# Side-chain replacements in an antibody Fv modelled against a Schaalia PTS subunit

The target was the PTS sugar transporter subunit IIBC from Schaalia, or possibly one domain of it.

Target sequence: MEKEIAQALVDGLGGASNIAEIESCMVRIRVEVHNPLKVNDDALRVGPVIALVRVDEVIQIVAGEASEELAAHMLQLCKAQEENLSSVTAPRHAS

Starting Fv, with VH and VL each numbered sequentially: VH: EVQLVQSGAEVKKPGSSVKVSCKASGYSLNSFKFNWVRQAPGQGLEWMGEIYRNYDFTFYAQKFQGRVTITADKSTSTAYMELSSLRSEDTAVYYCARTSDDRGLRRNIYYWGQGTTVTVSS VL: DIQMTQSPSSLSASVGDRVTITCRISENIYNYRAWYQQKPGKAPKLLIYAADNLADGVPSRFSGSGSGTDFTLTISSLQPEDFATYYCQHRGFFRRTFGQGTKLEIK

Predicted structure:
Amino acid sequence: MEKEIAQALVDGLGGASNIAEIESCMVRIRVEVHNPLKVNDDALRVGPVIALVRVDEVIQIVAGEASEELAAHMLQLCKAQEENLSSVTAPRHAS
Amino acid sequence: EVQLVQSGAEVKKPGSSVKVSCKASGYSLNSFKFNWVRQAPGQGLEWMGEIYRNYDFTFYAQKFQGRVTITADKSTSTAYMELSSLRSEDTAVYYCARTSDDRGLRRNIYYWGQGTTVTVSS
Amino acid sequence: DIQMTQSPSSLSASVGDRVTITCRISENIYNYRAWYQQKPGKAPKLLIYAADNLADGVPSRFSGSGSGTDFTLTISSLQPEDFATYYCQHRGFFRRTFGQGTKLEIK
Repeated sequence: MEKEIAQALVDGLGGASNIAEIESCMVRIRVEVHNPLKVNDDALRVGPVIALVRVDEVIQIVAGEASEELAAHMLQLCKAQEENLSSVTAPRHAS
Repeated sequence: EVQLVQSGAEVKKPGSSVKVSCKASGYSLNSFKFNWVRQAPGQGLEWMGEIYRNYDFTFYAQKFQGRVTITADKSTSTAYMELSSLRSEDTAVYYCARTSDDRGLRRNIYYWGQGTTVTVSS
Repeated sequence: DIQMTQSPSSLSASVGDRVTITCRISENIYNYRAWYQQKPGKAPKLLIYAADNLADGVPSRFSGSGSGTDFTLTISSLQPEDFATYYCQHRGFFRRTFGQGTKLEIK
């Protein structure tokens, strides 16, 4: 449930590749995006989200007590997509 | 005022591991994110990774994936970087660093520790 | 991964000269670009962030600019204390990349 909401938030922000930063602070999820034109405000009004505050590339998602857990799930989704895009692993040592 | 104080210099043998600590003091909205950057003698800066301490999530440079572990202890405001299977080319100064907590768009590394010299020699 | 090329790798100039250092990135959709100064034996210091904003305490002779895949650091009138190595930096998709550095020598 929280993972499905987190996925919807990532998609509404233009996908993980459009997200530059995610933090939570108290009752808000603060997101920086690369291209604010890819953000779909209506798609962000899901689950516990009660308000959005946008200034340029900064989107603050007011999700109350759910903010920290949702931010954590959103970061996990971004990390998973980053790993898929980066299929080459660090060089291995030949011993 | 934010300050980052790192553990002291280390001399290590090839094949061993090193763990460098970085203690933060001072308040910051970004107090939960630590970066590690190294610099070999006469070489440029290499970003190694970043931890989101509040969530224990890490992002590593591909070069170090599998050998580096970045952790943090929220109760002591201390981050750690451990590098395993050390080789002579790992001889470097290792910096911990944190991003600015300034509002708006300033999300760049701003606070730097003093650096920790790690020498790998047989 | 983002490919980042910094030029020149070294530069020698006189006090009062105008100096320009350039970085090129392989992709322009990740917009966190910065410049760092590092003096021998010291940690790096942030000079320019978000392509063209001066960090606190940085002299006004430093400026940044950039469009698309290229961005530059300019020192309008070189001073003796500007002897240092300069690094560009880009951040996107949760990873950071530094340029290889430009060593600036004052003659």

All structures and changes in binding described here were computed, and none was measured.

## The light-chain loops and CDR-H1

The first candidate carried VL Y32R, at a CDR-L1 tyrosine that lay against target Ala20 and His34. Once this replacement was made, the predicted interaction was undermined. The complex could not be placed reliably, but a flexible, charged arginine was probably a poor substitute for a ring resting on these residues. The starting Fv remained the working design.

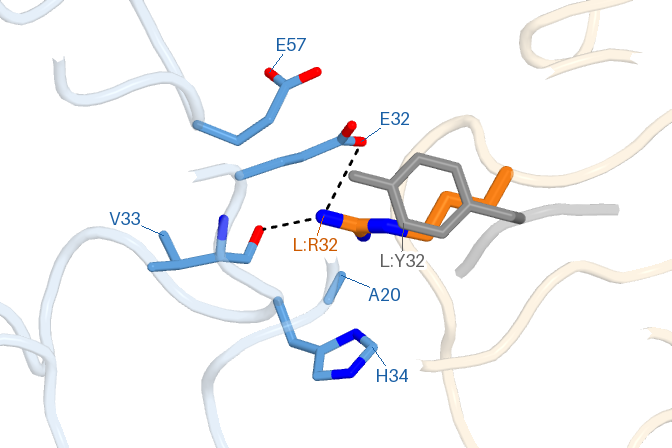
VL Y32R near target Ala20, Glu32 and His34, with the old side chain in gray, the new one in orange and target residues in blue. These views use one predicted model apiece and draw its polar contacts as dashes; the discussion ignores those that don't recur across predictions.

VH N30Y replaced a CDR-H1 asparagine that only grazed target Glu23. In terms of predicted binding, this candidate was on par with the working design. The tyrosine reached target Cys25, apparently too peripheral a contact to matter, and was not retained.

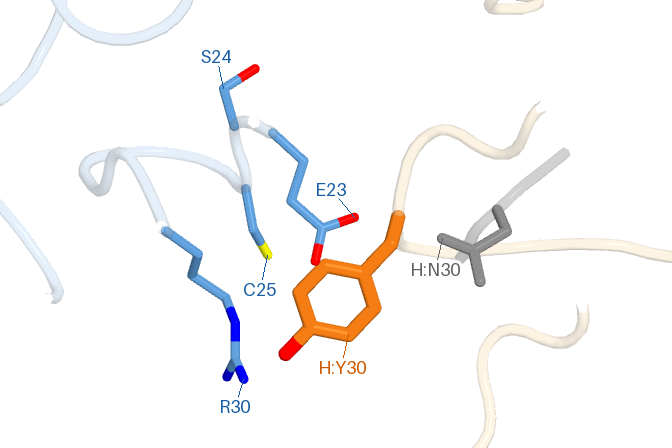
VH N30Y near target Glu23 and Cys25, with the old binder laid onto the new pose.

VL F94K altered a CDR-L3 phenylalanine nestled against target Ala20, Leu75 and Cys78. When it was introduced, predicted binding declined. No dependable arrangement of the complex emerged. This nonpolar patch between strand and helix presumably offered little to compensate a lysine for shedding its water, and VL Phe94 was kept.

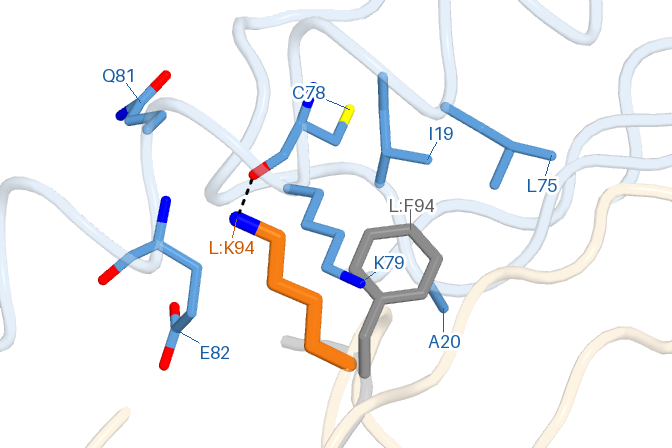
VL F94K beside target Ala20, Leu75 and Cys78.

## Heavy-chain loops facing the helix and strands

In CDR-H2, VH Y55R replaced a tyrosine that hydrogen-bonded to the side chain and backbone of target Ser24 and lay along helix residues Glu68, Ala71, Ala72 and Leu75. Modelled binding suffered, and the binding geometry became uncertain. Tyrosine supplied both a flat surface for the helix and a hydroxyl suited to the serine, a combination arginine probably could not reproduce. The tyrosine stayed.

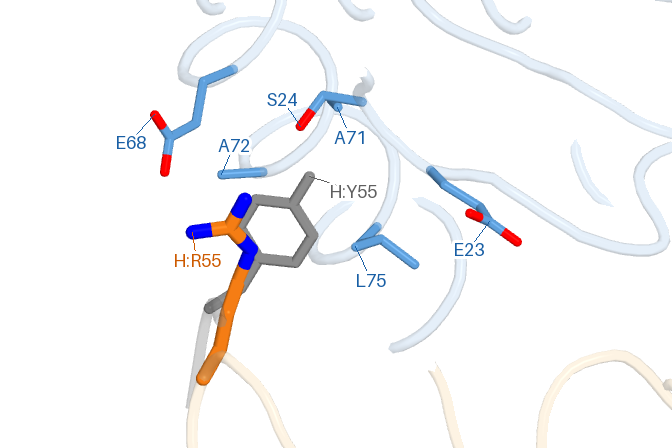
VH Y55R among target Ser24, Glu68, Ala71, Ala72 and Leu75.

VH R107D was evaluated next, reversing the charge of a CDR-H3 arginine that rested on target Glu32 and formed a salt bridge with it. This candidate was predicted to bind more weakly than the working design and was dropped. Its placement was unresolved, but an aspartate facing the acidic strands would likely have turned attraction into repulsion.

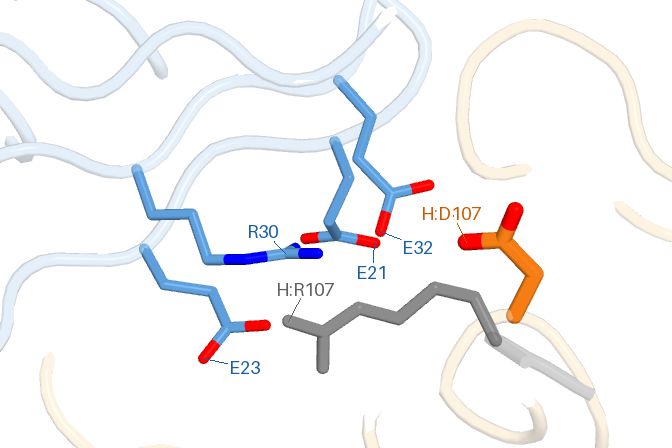
VH R107D near target Glu21, Glu23, Arg30 and Glu32, with the variant laid onto the earlier design's pose.

VH N54I changed a CDR-H2 asparagine that made only glancing contact with target Ser24 and Glu68. Carrying it, the Fv formed a weaker predicted interaction, and no trustworthy model of the complex resulted. Such slight contacts did not explain the loss, although asparagine may have supported a loop shape that the branched isoleucine disfavored. The replacement was set aside.

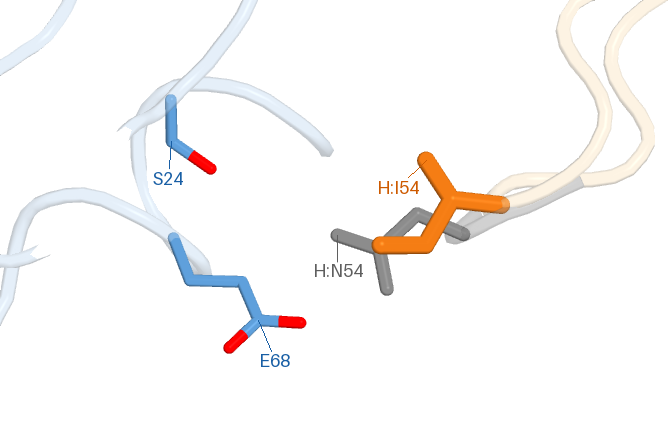
VH N54I beside target Ser24 and Glu68.

## CDR-L1 and the His34 loop

VL N31T affected an asparagine with no persistent target contact. With this replacement, the predicted interaction was preserved. The threonine brushed target His34 and the Fv shifted: VL Tyr30 met target Asn35 and VL Phe94 reached Ile19 and Ile22, while VL Tyr32 left Ala20 and His34. These gains and losses seemed to cancel, and the working design was unchanged.

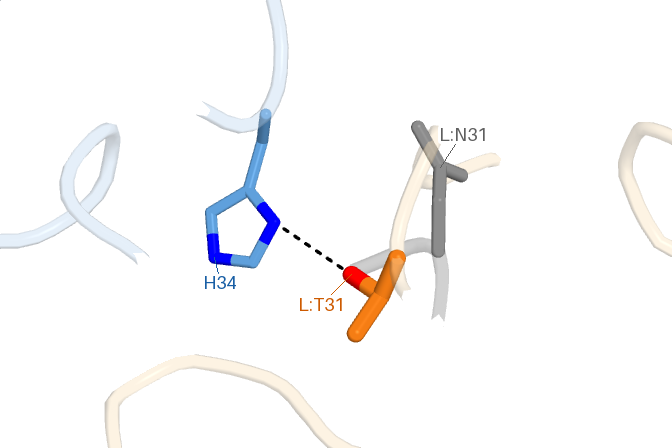
VL N31T next to target His34.

VL Y30G removed the neighboring side chain, a tyrosine that leaned on target His34. In predicted binding, this candidate was superior to the working design. The glycine scarcely met His34, but VL Phe94 gained contact with target Ile22. Less bulk or a more flexible CDR-L1 may have let the light chain settle more snugly. The candidate became the working design.

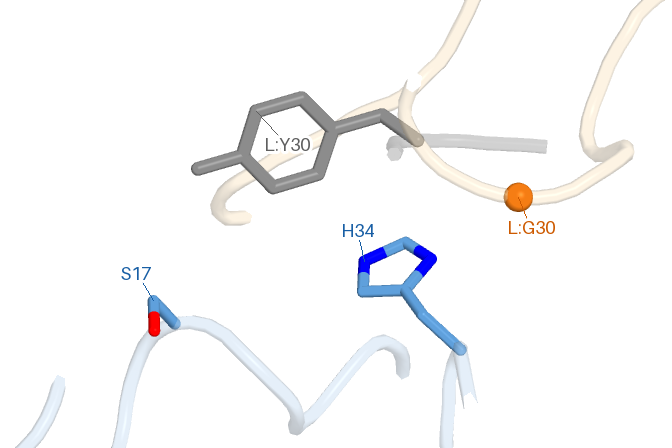
VL Y30G near target Ser17 and His34.

## The acidic strand and the Leu75–Lys79 helix face

VH K33T replaced the CDR-H1 lysine that formed salt bridges with target Glu21 and Glu23. When it was introduced into the working design, predicted binding declined sharply. The Fv had no well-defined position on the target. A short, neutral threonine could presumably neither reach nor balance these carboxylates, and the lysine was retained.

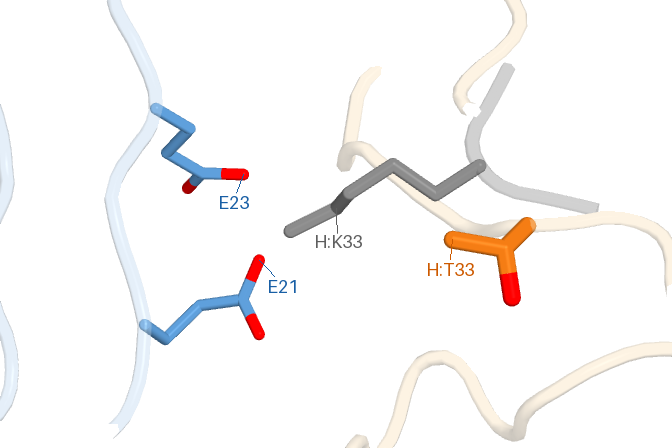
VH K33T opposite target Glu21 and Glu23.

VH F57K changed a CDR-H2 phenylalanine lying on target Leu75 and Gln76. Modelled binding suffered severely, and the complex could not be positioned with confidence. A likely cause was the positive charge placed against a nonpolar part of the helix, not far from target Lys79. This candidate was discarded.

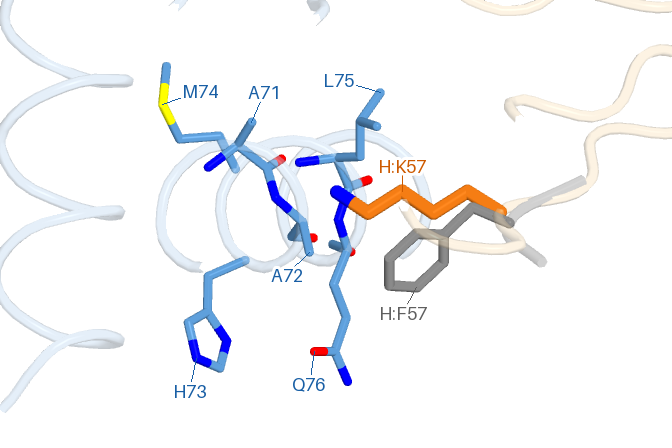
VH F57K near target Ala72, Leu75 and Gln76, with the variant laid onto the earlier design's pose.

The next candidate, VH F59Q, replaced a phenylalanine that rested against target Lys79. It was predicted to bind far more weakly than the working design and yielded no reliable docked structure. The ring had probably covered the hydrocarbon stem of the lysine, a role for which a polar amide was ill suited. VH Phe59 was kept.

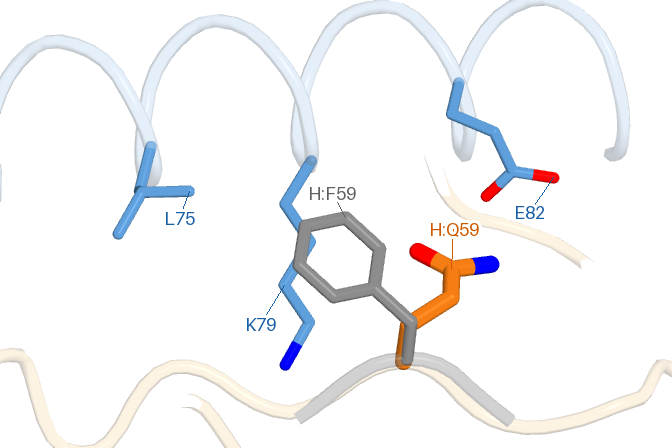
VH F59Q near target Leu75, Lys79 and Glu82, with the variant laid onto the earlier design's pose.

VH F57V returned to the phenylalanine on target Leu75 and Gln76. Carrying valine there, the Fv formed a much stronger predicted interaction. The valine contacted Leu75 and Lys79, and VH Phe59 reached target Glu82. Further away, VH Arg106 settled against target Glu32, and the VH Arg107 backbone hydrogen-bonded to it. Together with the lysine result, this suggested that the site favored a compact nonpolar group, which may have let the heavy chain seat more closely. The working design now carried VH F57V and VL Y30G.

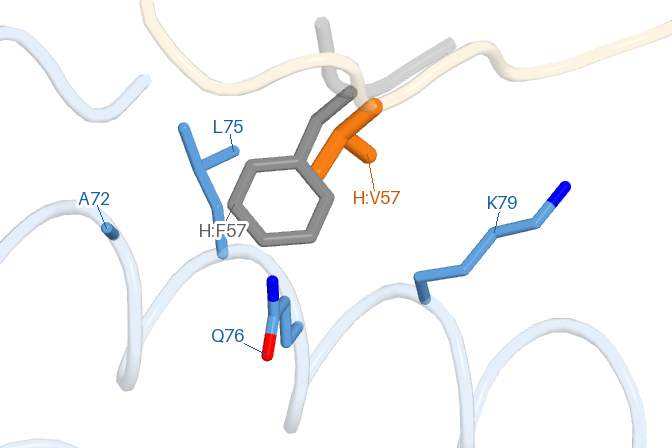
VH F57V against target Ala72, Leu75, Gln76 and Lys79.

## Charged contacts of CDR-H1 and CDR-H3

VH K33S again replaced the lysine paired with target Glu21 and Glu23. Once it was made, the predicted interaction was weakened. The serine made no lasting contact, and VH Arg106 lost its hold on target Glu32 and Glu57. New contacts from VH Tyr55 to target Ala71 and from VH Thr58 to Lys79 evidently did not compensate. As with threonine, a small hydroxyl side chain appeared unable to stand in for the charge, so the lysine stayed.

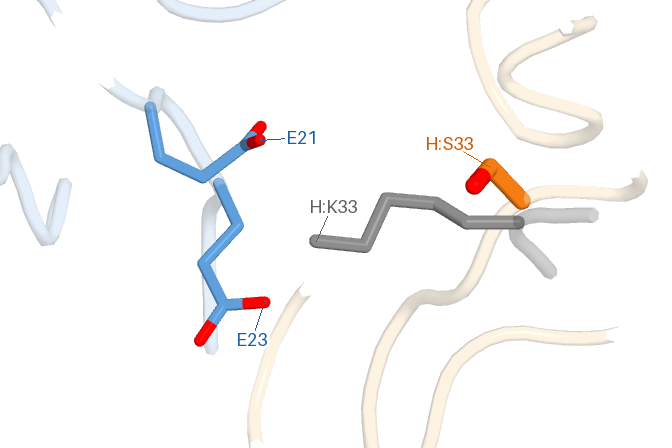
VH K33S facing target Glu21 and Glu23.

VH R106W replaced a CDR-H3 arginine that lay on target Glu32 and formed a salt bridge with Glu57. Its predicted binding was comparable to that of the working design. The tryptophan spread across target Glu21, Glu23, Arg30 and Glu32, and salt bridges formed from VH Lys74 to target Glu68 and from VH Arg107 to Glu32. However, VH Lys33 lost its bridge to Glu23, and VH Phe59 left Glu82. One set of contacts had apparently been traded for another of similar worth, and the replacement was not adopted.

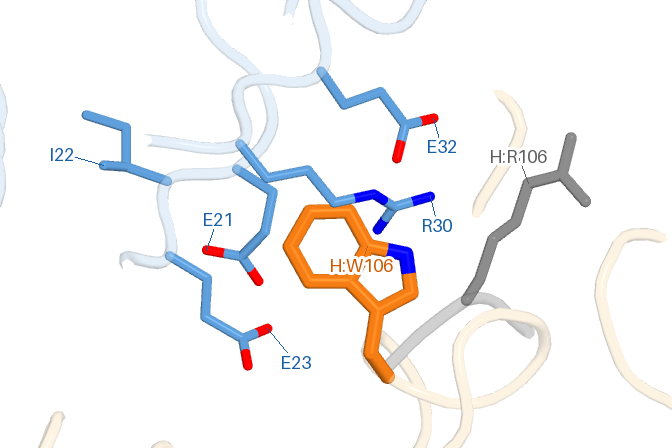
VH R106W over target Glu21, Glu23, Arg30 and Glu32, with the old binder laid onto the new pose.

## CDR-L3 and the target's C-terminal segment

VL G92Y added a side chain where a CDR-L3 glycine had only skimmed target His34. When it was introduced, predicted binding improved. The tyrosine contacted His34, Ser86 and Val88. VH Phe59 also reached target Cys78, and hydrogen bonds formed from the VH Tyr60 backbone to Glu82 and from VH Gln62 to Ser87. Some CDR-H3 contacts with target Glu32 were lost, as was that of VL Phe93 with Ser17. The ring probably filled a gap and helped hold the target's C-terminal segment against the Fv. It was carried into the working design.

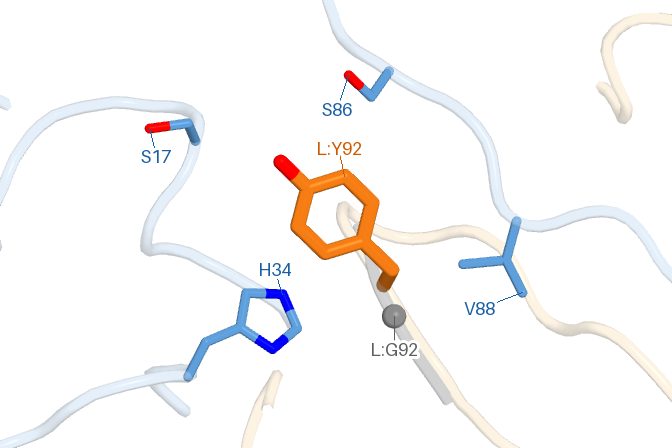
VL G92Y among target His34, Ser86 and Val88.

VL Y92H exchanged that tyrosine, with its contacts to target His34, Ser86 and Val88, for a smaller ring. Modelled binding suffered. The histidine only brushed target Ser17 and His34, and the hydrogen bonds from VH Tyr60 and Gln62 disappeared. Aromatic character alone seemed insufficient without the reach or nonpolar surface of tyrosine, which was retained.

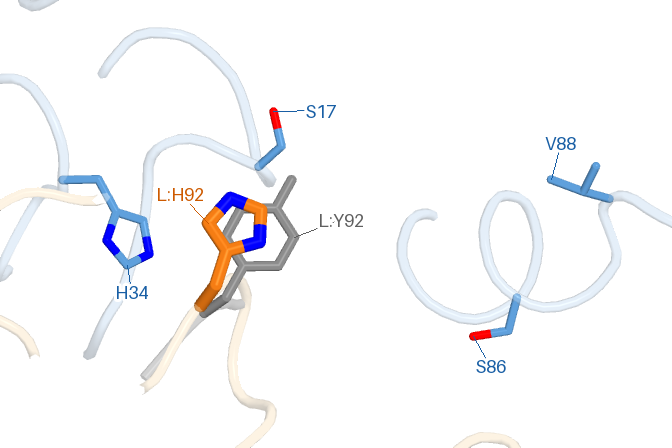
VL Y92H near target Ser17, His34, Ser86 and Val88.

VL Y92S was evaluated at the same tyrosine between target His34 and Val88. This candidate was predicted to bind more weakly than the working design. The serine did not consistently meet the target, and the heavy-chain contacts gained with tyrosine were lost, although VH Tyr55 added contacts to target Ser24 and Ala71. A hydroxyl without the ring presumably left the gap open, and the replacement was not kept.

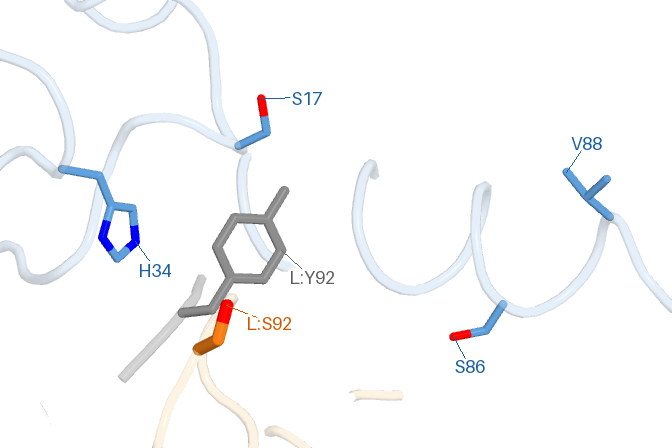
VL Y92S near target Ser17, His34, Ser86 and Val88.

## The interface as a whole

The best design combined VH F57V with VL Y30G/G92Y. It was predicted to bind far better than the starting Fv, and its interface was modelled with confidence.

Final sequences: VH: EVQLVQSGAEVKKPGSSVKVSCKASGYSLNSFKFNWVRQAPGQGLEWMGEIYRNYDVTFYAQKFQGRVTITADKSTSTAYMELSSLRSEDTAVYYCARTSDDRGLRRNIYYWGQGTTVTVSS VL: DIQMTQSPSSLSASVGDRVTITCRISENIGNYRAWYQQKPGKAPKLLIYAADNLADGVPSRFSGSGSGTDFTLTISSLQPEDFATYYCQHRYFFRRTFGQGTKLEIK

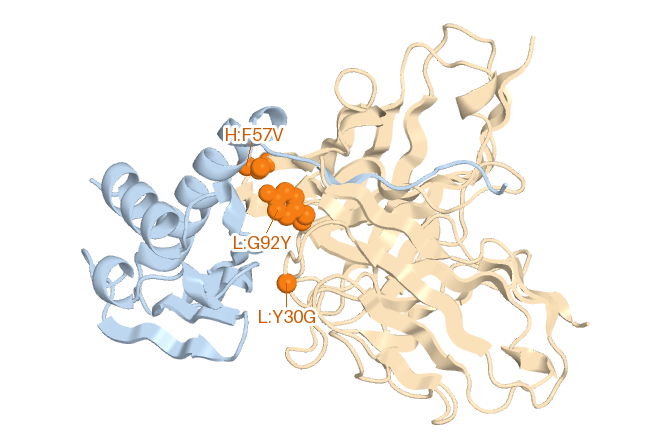
The whole final complex, with the target in pale blue, the binder in pale orange and the side chains that differ from the start as orange spheres.

The predictions favored nonpolar coverage of the target helix around Leu75, Cys78 and Lys79. VL Phe94 sat between this helix and the Ala20–Ile22 strand, VH Phe59 lay along it, and VH Tyr55 combined helix contact with a hydrogen bond to target Ser24. At VH position 57, compact valine was preferred to phenylalanine.

On the acidic strands, the predictions favored long, positive side chains, particularly VH Lys33 for target Glu21 and Glu23. VH Arg107 also faced this surface, pairing with Glu32 at the start and Glu23 at the end. VL Arg91 and Arg95 formed salt bridges with target Glu21 and Glu82, respectively, but were never varied.

Around target His34, the favored arrangement was glycine at VL position 30 and tyrosines at VL positions 32 and 92, the latter also reaching Ser86 and Val88. In the final model, the VL N-terminus additionally hydrogen-bonded to the backbone of target Ser87 and Thr89, a contact not tested separately.

The predictions argued against charged or polar substitutes on the helix face, loss or reversal of positive charge at VH positions 33 and 107, arginine at VL position 32, isoleucine at VH position 54, and smaller residues at VL position 92. The replacements tried at VH positions 30 and 106 and VL position 31 altered contacts without a predicted gain.